# Substitutions in a minibinder against bacterial ribonuclease P protein

The target was the protein component of bacterial ribonuclease P.

Target sequence: MKKAYRVKSDKDFQAIFTEGRSVANRKFVVYSLEKDQSHYRVGLSVGKRLGNAVVRNAIKRKLRHVLMELGPYLGTQDFVVIARKGVEELDYSTMKKNLVHVLKLAKLYQEGSIREKEI

Starting minibinder sequence: NPEDFDKEKALSVLKTAGEQVSDFAFDMYDLFKERSEKLSNAEKARLFEVILRDVYRFKGLNQ

Co-folded model of the target and the binder:
């Protein structure tokens, strides 16, 4: 995932939590904040209870791959995806299903393509 | 008083909440510990307040 699509600064990260809104399902919590920008930015949080560093990095890589696949359906908000207990056991397909579900609850996922901005 | 914010006490509160309220608080413990380091005490206090609110808000989803 390109560096431009990542939430990097602690100040930007903190703003998403304190000024944004949050939703959850059984596998994920999502914090999101509207921004005046041309594309989304995403931060990932995978806690130590989900595994050691090798396991947590593997979870993060899988999440980034799913989010890159979902990119055409995502808006222009900043958001943070927090993995809950049980995510470490999910295959790609199940992780994608759960991520789509929570992103719809967060109103970040558009069932039609976001290709209208091609004009 | 936000300027008297005690990060170690806040982390202890999250650990206790993970044991007694929602295991989501353990994930927020790690996030808060890592992401609050360069924040002012006022910013830390606001972030902690949001985190604690949502630990309680989402506890029904742990079932």
């Amino acid at each position: 995932m390109k560096k431009a699509y990542r939430v990097k600064s602690d100040k930007d990260f903190q703003a998403i939590f304190t000024e944004g809104r949050s939703v959850a399902n059984r596998k994920f919590v999502v914090y999101s904040l509207e921004k005046d920008q041309s594309h989304y930015r995403v931060g990932l949080s995978v806690g130590k209870r989900l595994g050691n560093a090798v396991v947590r990095n593997a979870i993060k890589r899988k999440l980034r791959h799913v989010l890159m696949e979902l990119g055409p359906y995502l808006g222009t908000q900043d958001f943070v995806v927090i993995a809950r207990k049980g995510v470490e056991e999910l295959d790609y397909s199940t992780m994608k299903k759960n991520l789509v579900h929570v992103l719809k609850l967060a109103k970040l996922y558009q069932e039609g393509s976001i290709r209208e901005k091609e004009i | 008083n936000p300027e008297d914010f005690d990060k170690e006490k806040a982390l202890s509160v999250l650990k206790t909440a993970g044991e007694q309220v929602s295991d989501f608080a353990f994930d927020m413990y790690d996030l808060f510990k890592e992401r609050s380091e360069k924040l002012s005490n006022a910013e830390k206090a606001r972030l902690f307040e949001v985190i604690l609110r949502d630990v309680y808000r989402f506890k029904g989803l742990n079932q």

All structures and changes in binding described here came from computation, not from experiment.

## Round 1: K33E

The substitution K33E, in the binder's second helix, gave a better predicted binder and became the current lead. K33 had made no lasting contact with the target, and E33 only grazed target K48. Exchanging a positive charge for a negative one plausibly suited this basic patch, since charges can interact without close contact.

Elsewhere, binder F24 and D27 came to rest against target R84, with D27 also forming a salt bridge to it. Binder L31, D54 and F58 lost their packing with target F13, Y31 and V29, respectively.

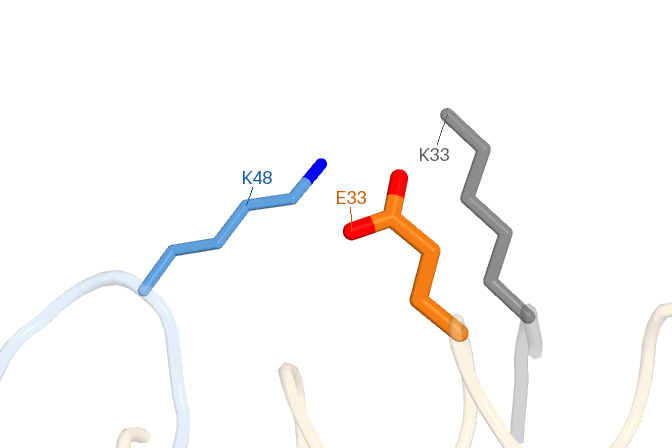
K33E beside target K48, with the old side chain in gray, the new one in orange and the target in blue. Only one of the repeated predictions is pictured each time, with dashes for its possible hydrogen bonds; the text goes by what most predictions agree on, which may be fewer bonds.

## Round 2: A10G

With A10G, predicted binding was essentially unchanged, and the current lead stayed in place. The position lay in the binder's first helix, where neither alanine nor glycine engaged the target. The only difference at the interface was a rearranged hydrogen bond between binder Q63 and target R26. Glycine is generally less favorable in a helix than alanine, but no cost was apparent here.

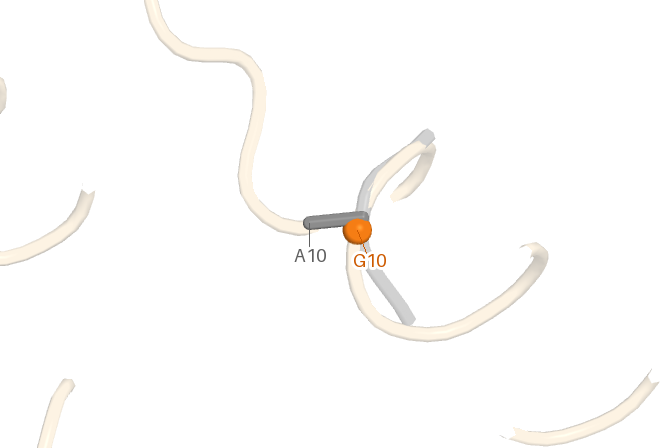
A10G, with no target residue near enough to be drawn.

## Round 3: F26L

F26L made a poorer predicted binder and was set aside. In the second helix, binder F26 had lain against target R49, and leucine did the same, so the difference probably came from the quality of the contact. An aromatic ring offers arginine a broad face and the possibility of a cation–π interaction, neither of which leucine can supply.

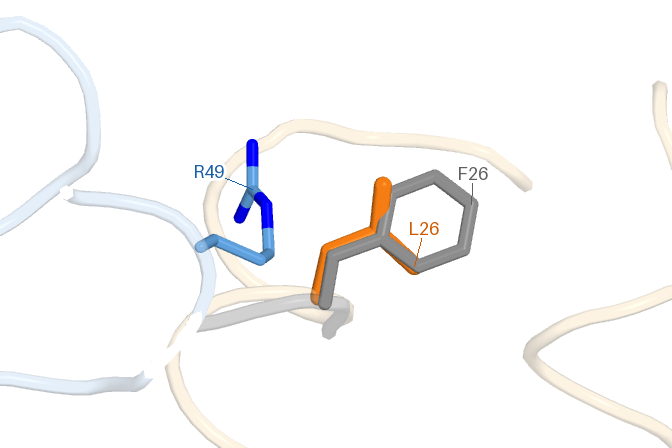
F26L next to target R49.

## Round 4: D30E/E34L

The pair D30E/E34L, both in the second helix, yielded a poorer predicted binder and was not kept. Binder D30 had sat against target G47 and hydrogen-bonded to the backbone of K48 and R49. The longer glutamate touched G47 and K48 and kept the bond to K48, but not the one to R49.

Binder E34 had hydrogen-bonded to target S45, whereas leucine found no partner. Binder D27 also lost its bond to the backbone of target K85. The thinning of this polar network may explain the result, though the cost could not be assigned to either substitution.

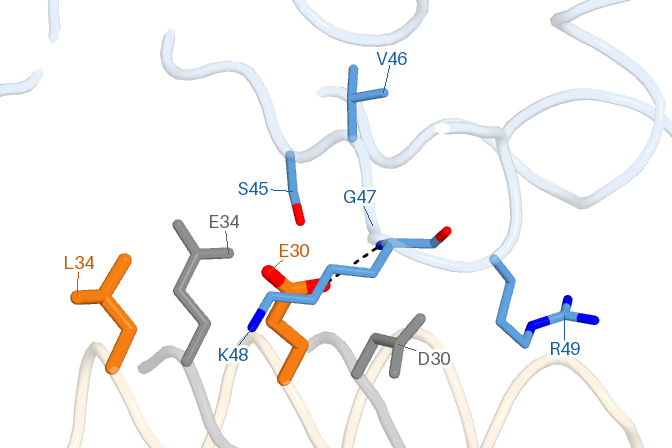
D30E/E34L alongside the target stretch from S45 to R49.

## Round 5: I51V/N62G

A better predicted binder came from I51V/N62G, which joined K33E in the current lead. Position 51, in the third helix, had no persistent contact with the target as either isoleucine or valine. In the binder's terminal loop, N62 had hydrogen-bonded to target R84. G62 instead used its backbone to bond to target R26, a role previously filled by binder Q63.

Binder F24 gained contact with target A24, and binder M28 with target V29, while binder D30 gave up its bonds to the backbone of target K48 and R49. Glycine may have let the tail settle more comfortably, or the smaller valine may have adjusted the helix packing. The two effects were not separated.

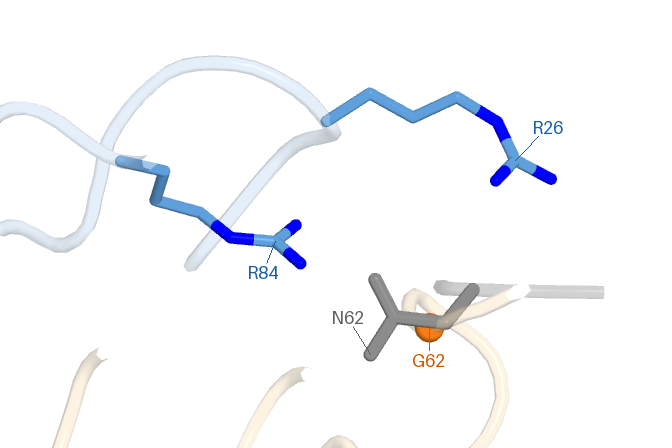
N62G near target R26 and R84.

## Round 6: F26Q

F26Q produced a much poorer predicted binder, so phenylalanine stayed. Glutamine still lay against target R49, but the contact between binder F24 and target A24 disappeared, as did the bond from binder G62 to target R26. Together with F26L, this suggested that simply reaching R49 was not enough. Leucine at least preserved a nonpolar surface, whereas glutamine gave up both that and the ring, in keeping with its larger penalty.

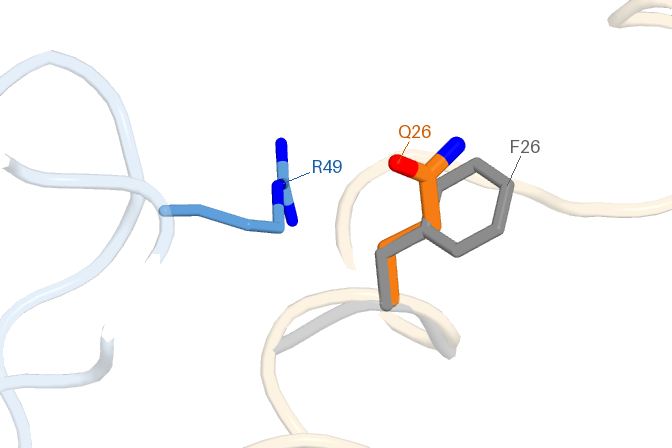
F26Q next to target R49.

## Round 7: R46K/L61F

Combining R46K with L61F gave a much poorer predicted binder, and both were discarded. R46, in the binder's third helix, had rested on target T18, while lysine only brushed Q14 and T18. In the terminal loop, binder L61 had fitted against target A24 and N25 and made a backbone hydrogen bond to R84. Phenylalanine retained only the A24 contact.

The links from binder G62 to target R26 and from binder F24 to target A24 were also lost. A bulkier ring may have unsettled the tail, but the weaker contact at position 46 could have contributed too.

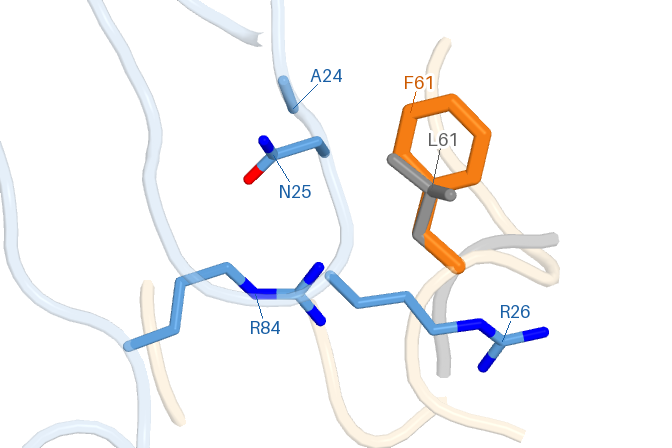
L61F among target A24, N25, R26 and R84.

## Round 8: R57T/L61Y

The R57T/L61Y variant was a poorer predicted binder and did not replace the current lead. From the third helix, binder R57 had hydrogen-bonded to both the side chain and the backbone of target S22, and the short threonine no longer engaged the target. Tyrosine at binder position 61 kept the contacts with target A24 and N25 and added a hydrogen bond to the A24 backbone. Like phenylalanine, however, it lacked the backbone bond to target R84. The new bond evidently did not offset the combined losses.

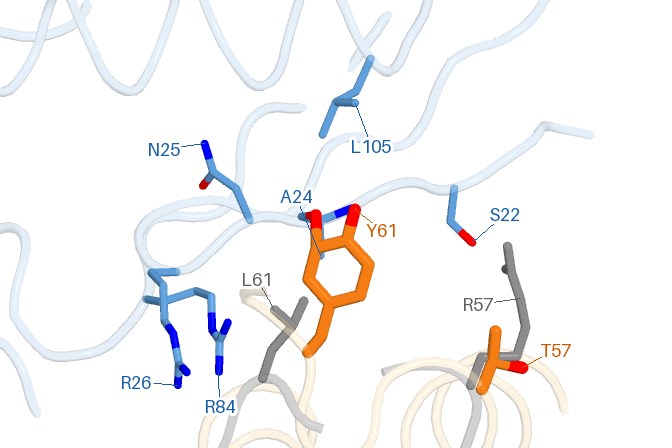
R57T/L61Y with target S22, A24, N25, R26 and R84 nearby.

## Round 9: F26Q/R53Y

F26Q/R53Y was dropped as a much poorer predicted binder. This time binder Q26 formed a hydrogen bond to target R49 as well as lying against it. R53, in the binder's third helix, had only skimmed target S22, and tyrosine made no regular contact. Binder F24, L61 and G62 lost their links to target A24, N25 and R26, respectively.

Because F26Q alone had already carried a large penalty, there was no need to invoke R53Y. A hydrogen bond to R49 appeared to be no replacement for the aromatic ring.

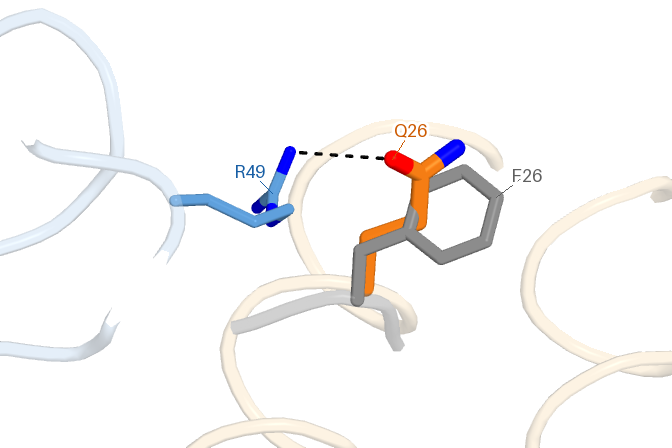
F26Q and its neighbor, target R49.

## Round 10: L47K

L47K resulted in a much poorer predicted binder and was rejected. Binder L47, in the third helix, had nestled against target F17. Lysine still reached that ring, but it brought a charged group to a nonpolar patch, where shedding water is costly. That mismatch was the likely source of the penalty.

Binder R35 also lost contact with target F17, and binder F24 and M28 drew away from target A24 and V29. Binder D30 regained its bonds to the backbone of target K48 and R49, which did not compensate.

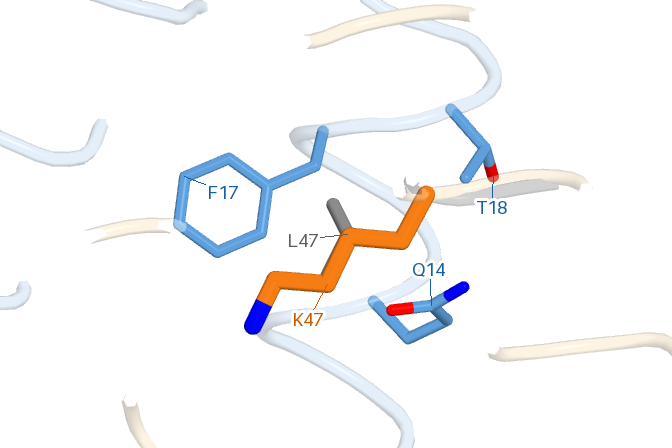
L47K facing target Q14, F17 and T18.

## Round 11: D30Y

D30Y led to a poorer predicted binder, and aspartate was retained. In the current lead, binder D30 sat against target G47 and R49 and formed a salt bridge with R49. Tyrosine leaned on K48 and R49 but could not supply the charge.

Binder D23 took up a salt bridge with target R49, and binder L61 replaced G62 in bonding to target R26, while the contacts of binder F24 and M28 with target A24 and V29 lapsed. Although a ring suited binder position 26 beside the same arginine, position 30 seemed to prefer a small acid.

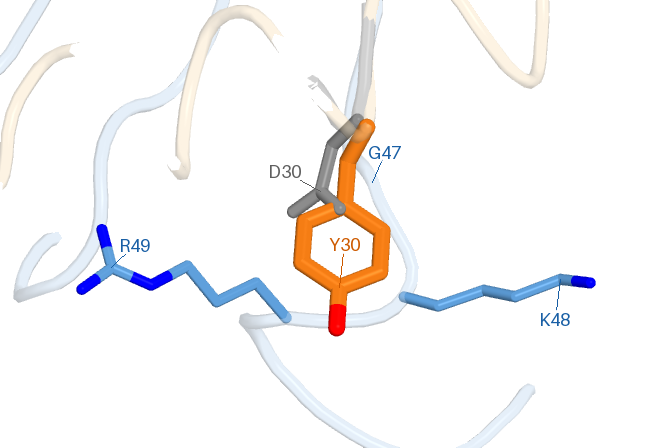
D30Y beside target G47, K48 and R49.

## Round 12: R57L

R57L left predicted binding about where it had been, and the current lead was unchanged. Binder L57 made only glancing contact with target S22, losing both of arginine's hydrogen bonds to it. Those bonds were apparently dispensable, perhaps because water can readily satisfy such groups. Their loss was therefore unlikely to explain the R57T/L61Y result by itself, leaving the tyrosine or threonine's weaker helix preference as possible causes.

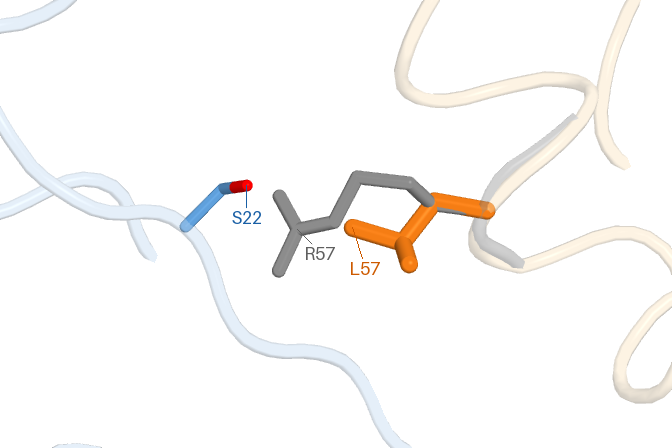
R57L next to target S22.

## Round 13: D30M/E43L

With D30M/E43L, the design became a much poorer predicted binder, and neither substitution was carried forward. Binder M30 touched target K48 but abandoned G47 and the salt bridge to R49. In the third helix, binder E43 had made a backbone hydrogen bond to target Q14, which leucine merely grazed.

Binder D23 again paired with target R49, but binder D27 lost its packing and salt bridge with target R84. Removing two acids from a binder facing a basic target was plausibly unfavorable, though their separate costs remained unknown.

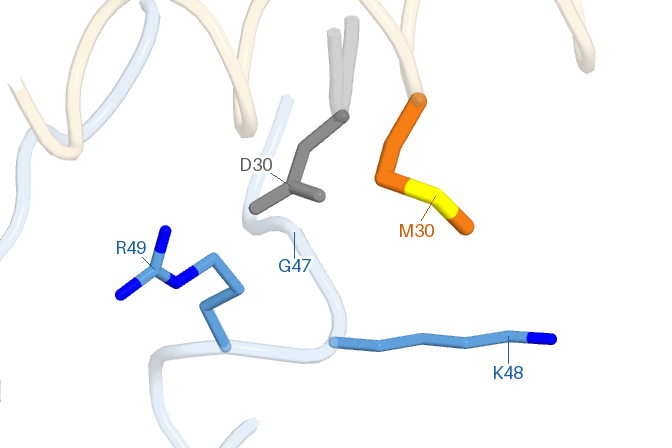
D30M near target G47, K48 and R49.

## Round 14: L39N/F58R

L39N/F58R gave a much poorer predicted binder and was not adopted. L39, in the loop between the binder's second and third helices, had been in faint contact with target Q14, and asparagine formed a hydrogen bond there. Binder F58, in the third helix, had covered target S22, V23 and A24. Arginine hydrogen-bonded to S22 and still touched V23, but no longer A24.

Binder F24 also lost target A24 and R84, and binder D27 lost its bond to the target K85 backbone. The added hydrogen bonds may have been a poor exchange for nonpolar coverage of the strand, although neither substitution was tested alone.

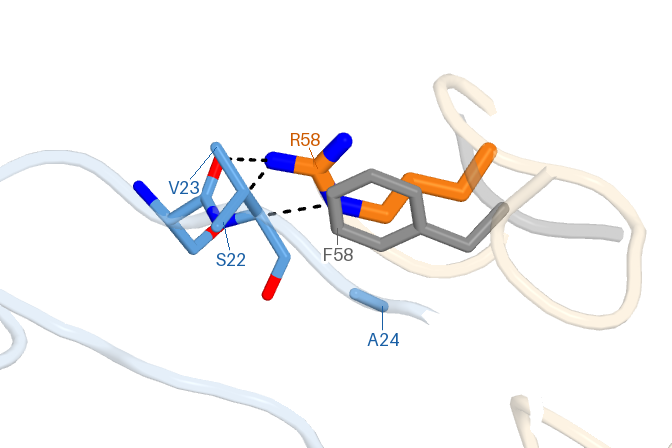
F58R over target S22, V23 and A24.

## Round 15: L31K

A much poorer predicted binder emerged from L31K, and leucine was kept. Binder L31, in the second helix, had been wedged against target F17 and I82. Lysine left both and only brushed target S45, and the binder as a whole settled in a different position. Binder F24, for example, moved from target A24 and R84 to I82. As with L47K, the likeliest explanation was that the nonpolar surface around target F17 could not comfortably accommodate a charge.

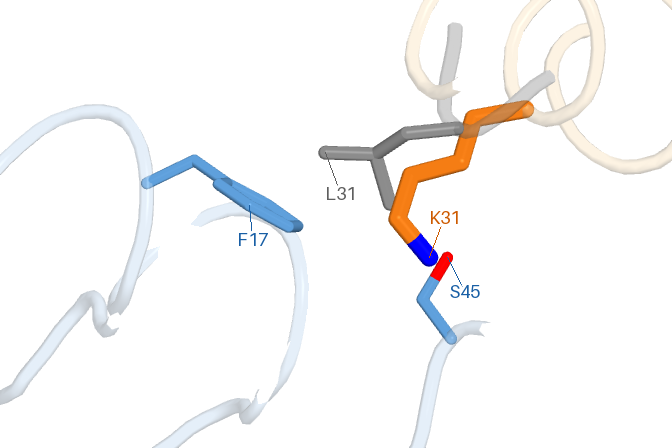
L31K with target F17 and S45, the old binder superimposed on the new pose.

## Round 16: F24L/E34D

F24L/E34D, both in the second helix, made neither a better nor a poorer predicted binder, and the current lead stood. Binder L24 kept phenylalanine's contacts with target V29 and R84 but not with A24. The shorter D34 lost glutamate's hydrogen bond to target S45.

Binder D27 lost its salt bridge to target R84, and binder L61 its backbone bond to the same residue. Meanwhile, binder D27, M28 and D30 gained contacts with target R49, Y31 and K48, respectively. Keeping one position nonpolar and the other acidic may have allowed these changes to balance.

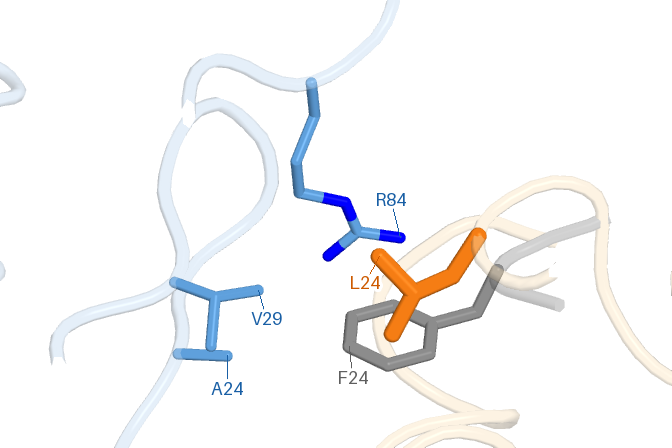
F24L among target A24, V29 and R84.

## The final design and what the target asks of a binder

The best design carried K33E/I51V/N62G. It was a much better predicted binder than the starting design, and its interface was modelled with confidence.

Final minibinder sequence: NPEDFDKEKALSVLKTAGEQVSDFAFDMYDLFEERSEKLSNAEKARLFEVVLRDVYRFKGLGQ

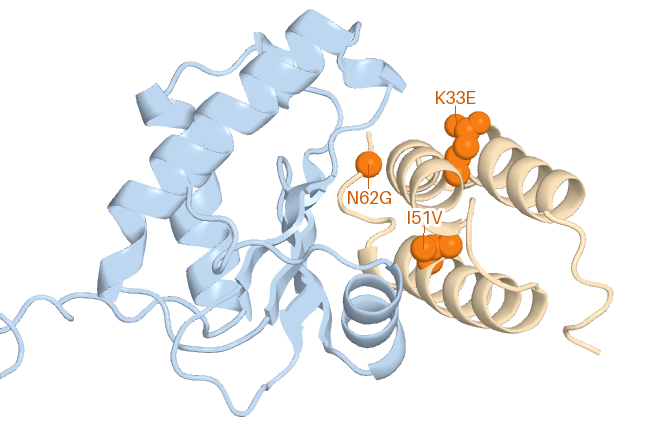
The final complex, with the target in pale blue, the binder in pale orange and the side chains that differ from the start as orange spheres.

The predictions favored a nonpolar center on the binder's second and third helices. Binder L31 and L47 met target F17, with L31 also reaching I82, and lysine at either position was heavily penalized. Binder V50 and M28 extended this surface but were not varied. Binder F58 covered target S22 to A24 and appeared worth keeping, on the evidence of a paired substitution.

Along the target's basic edge, the predictions favored an aromatic ring at binder position 26 against target R49, a short acid at position 30, and glutamate over lysine at position 33. Binder D27 added salt bridges to target R49 and R84. In the tail, the favored combination was L61 followed by G62, with backbone bonds to target R84 and R26. Both designs with an aromatic residue at position 61 fared worse, though each carried a second substitution.

Binder positions 10 and 57 tolerated glycine and leucine, respectively, and positions 24 and 34 accepted a conservative pair of changes. The changes to avoid, according to the predictions, were placing a charge against target F17, removing the ring at binder position 26, replacing the aspartate at position 30, and trading nonpolar coverage for extra hydrogen bonds.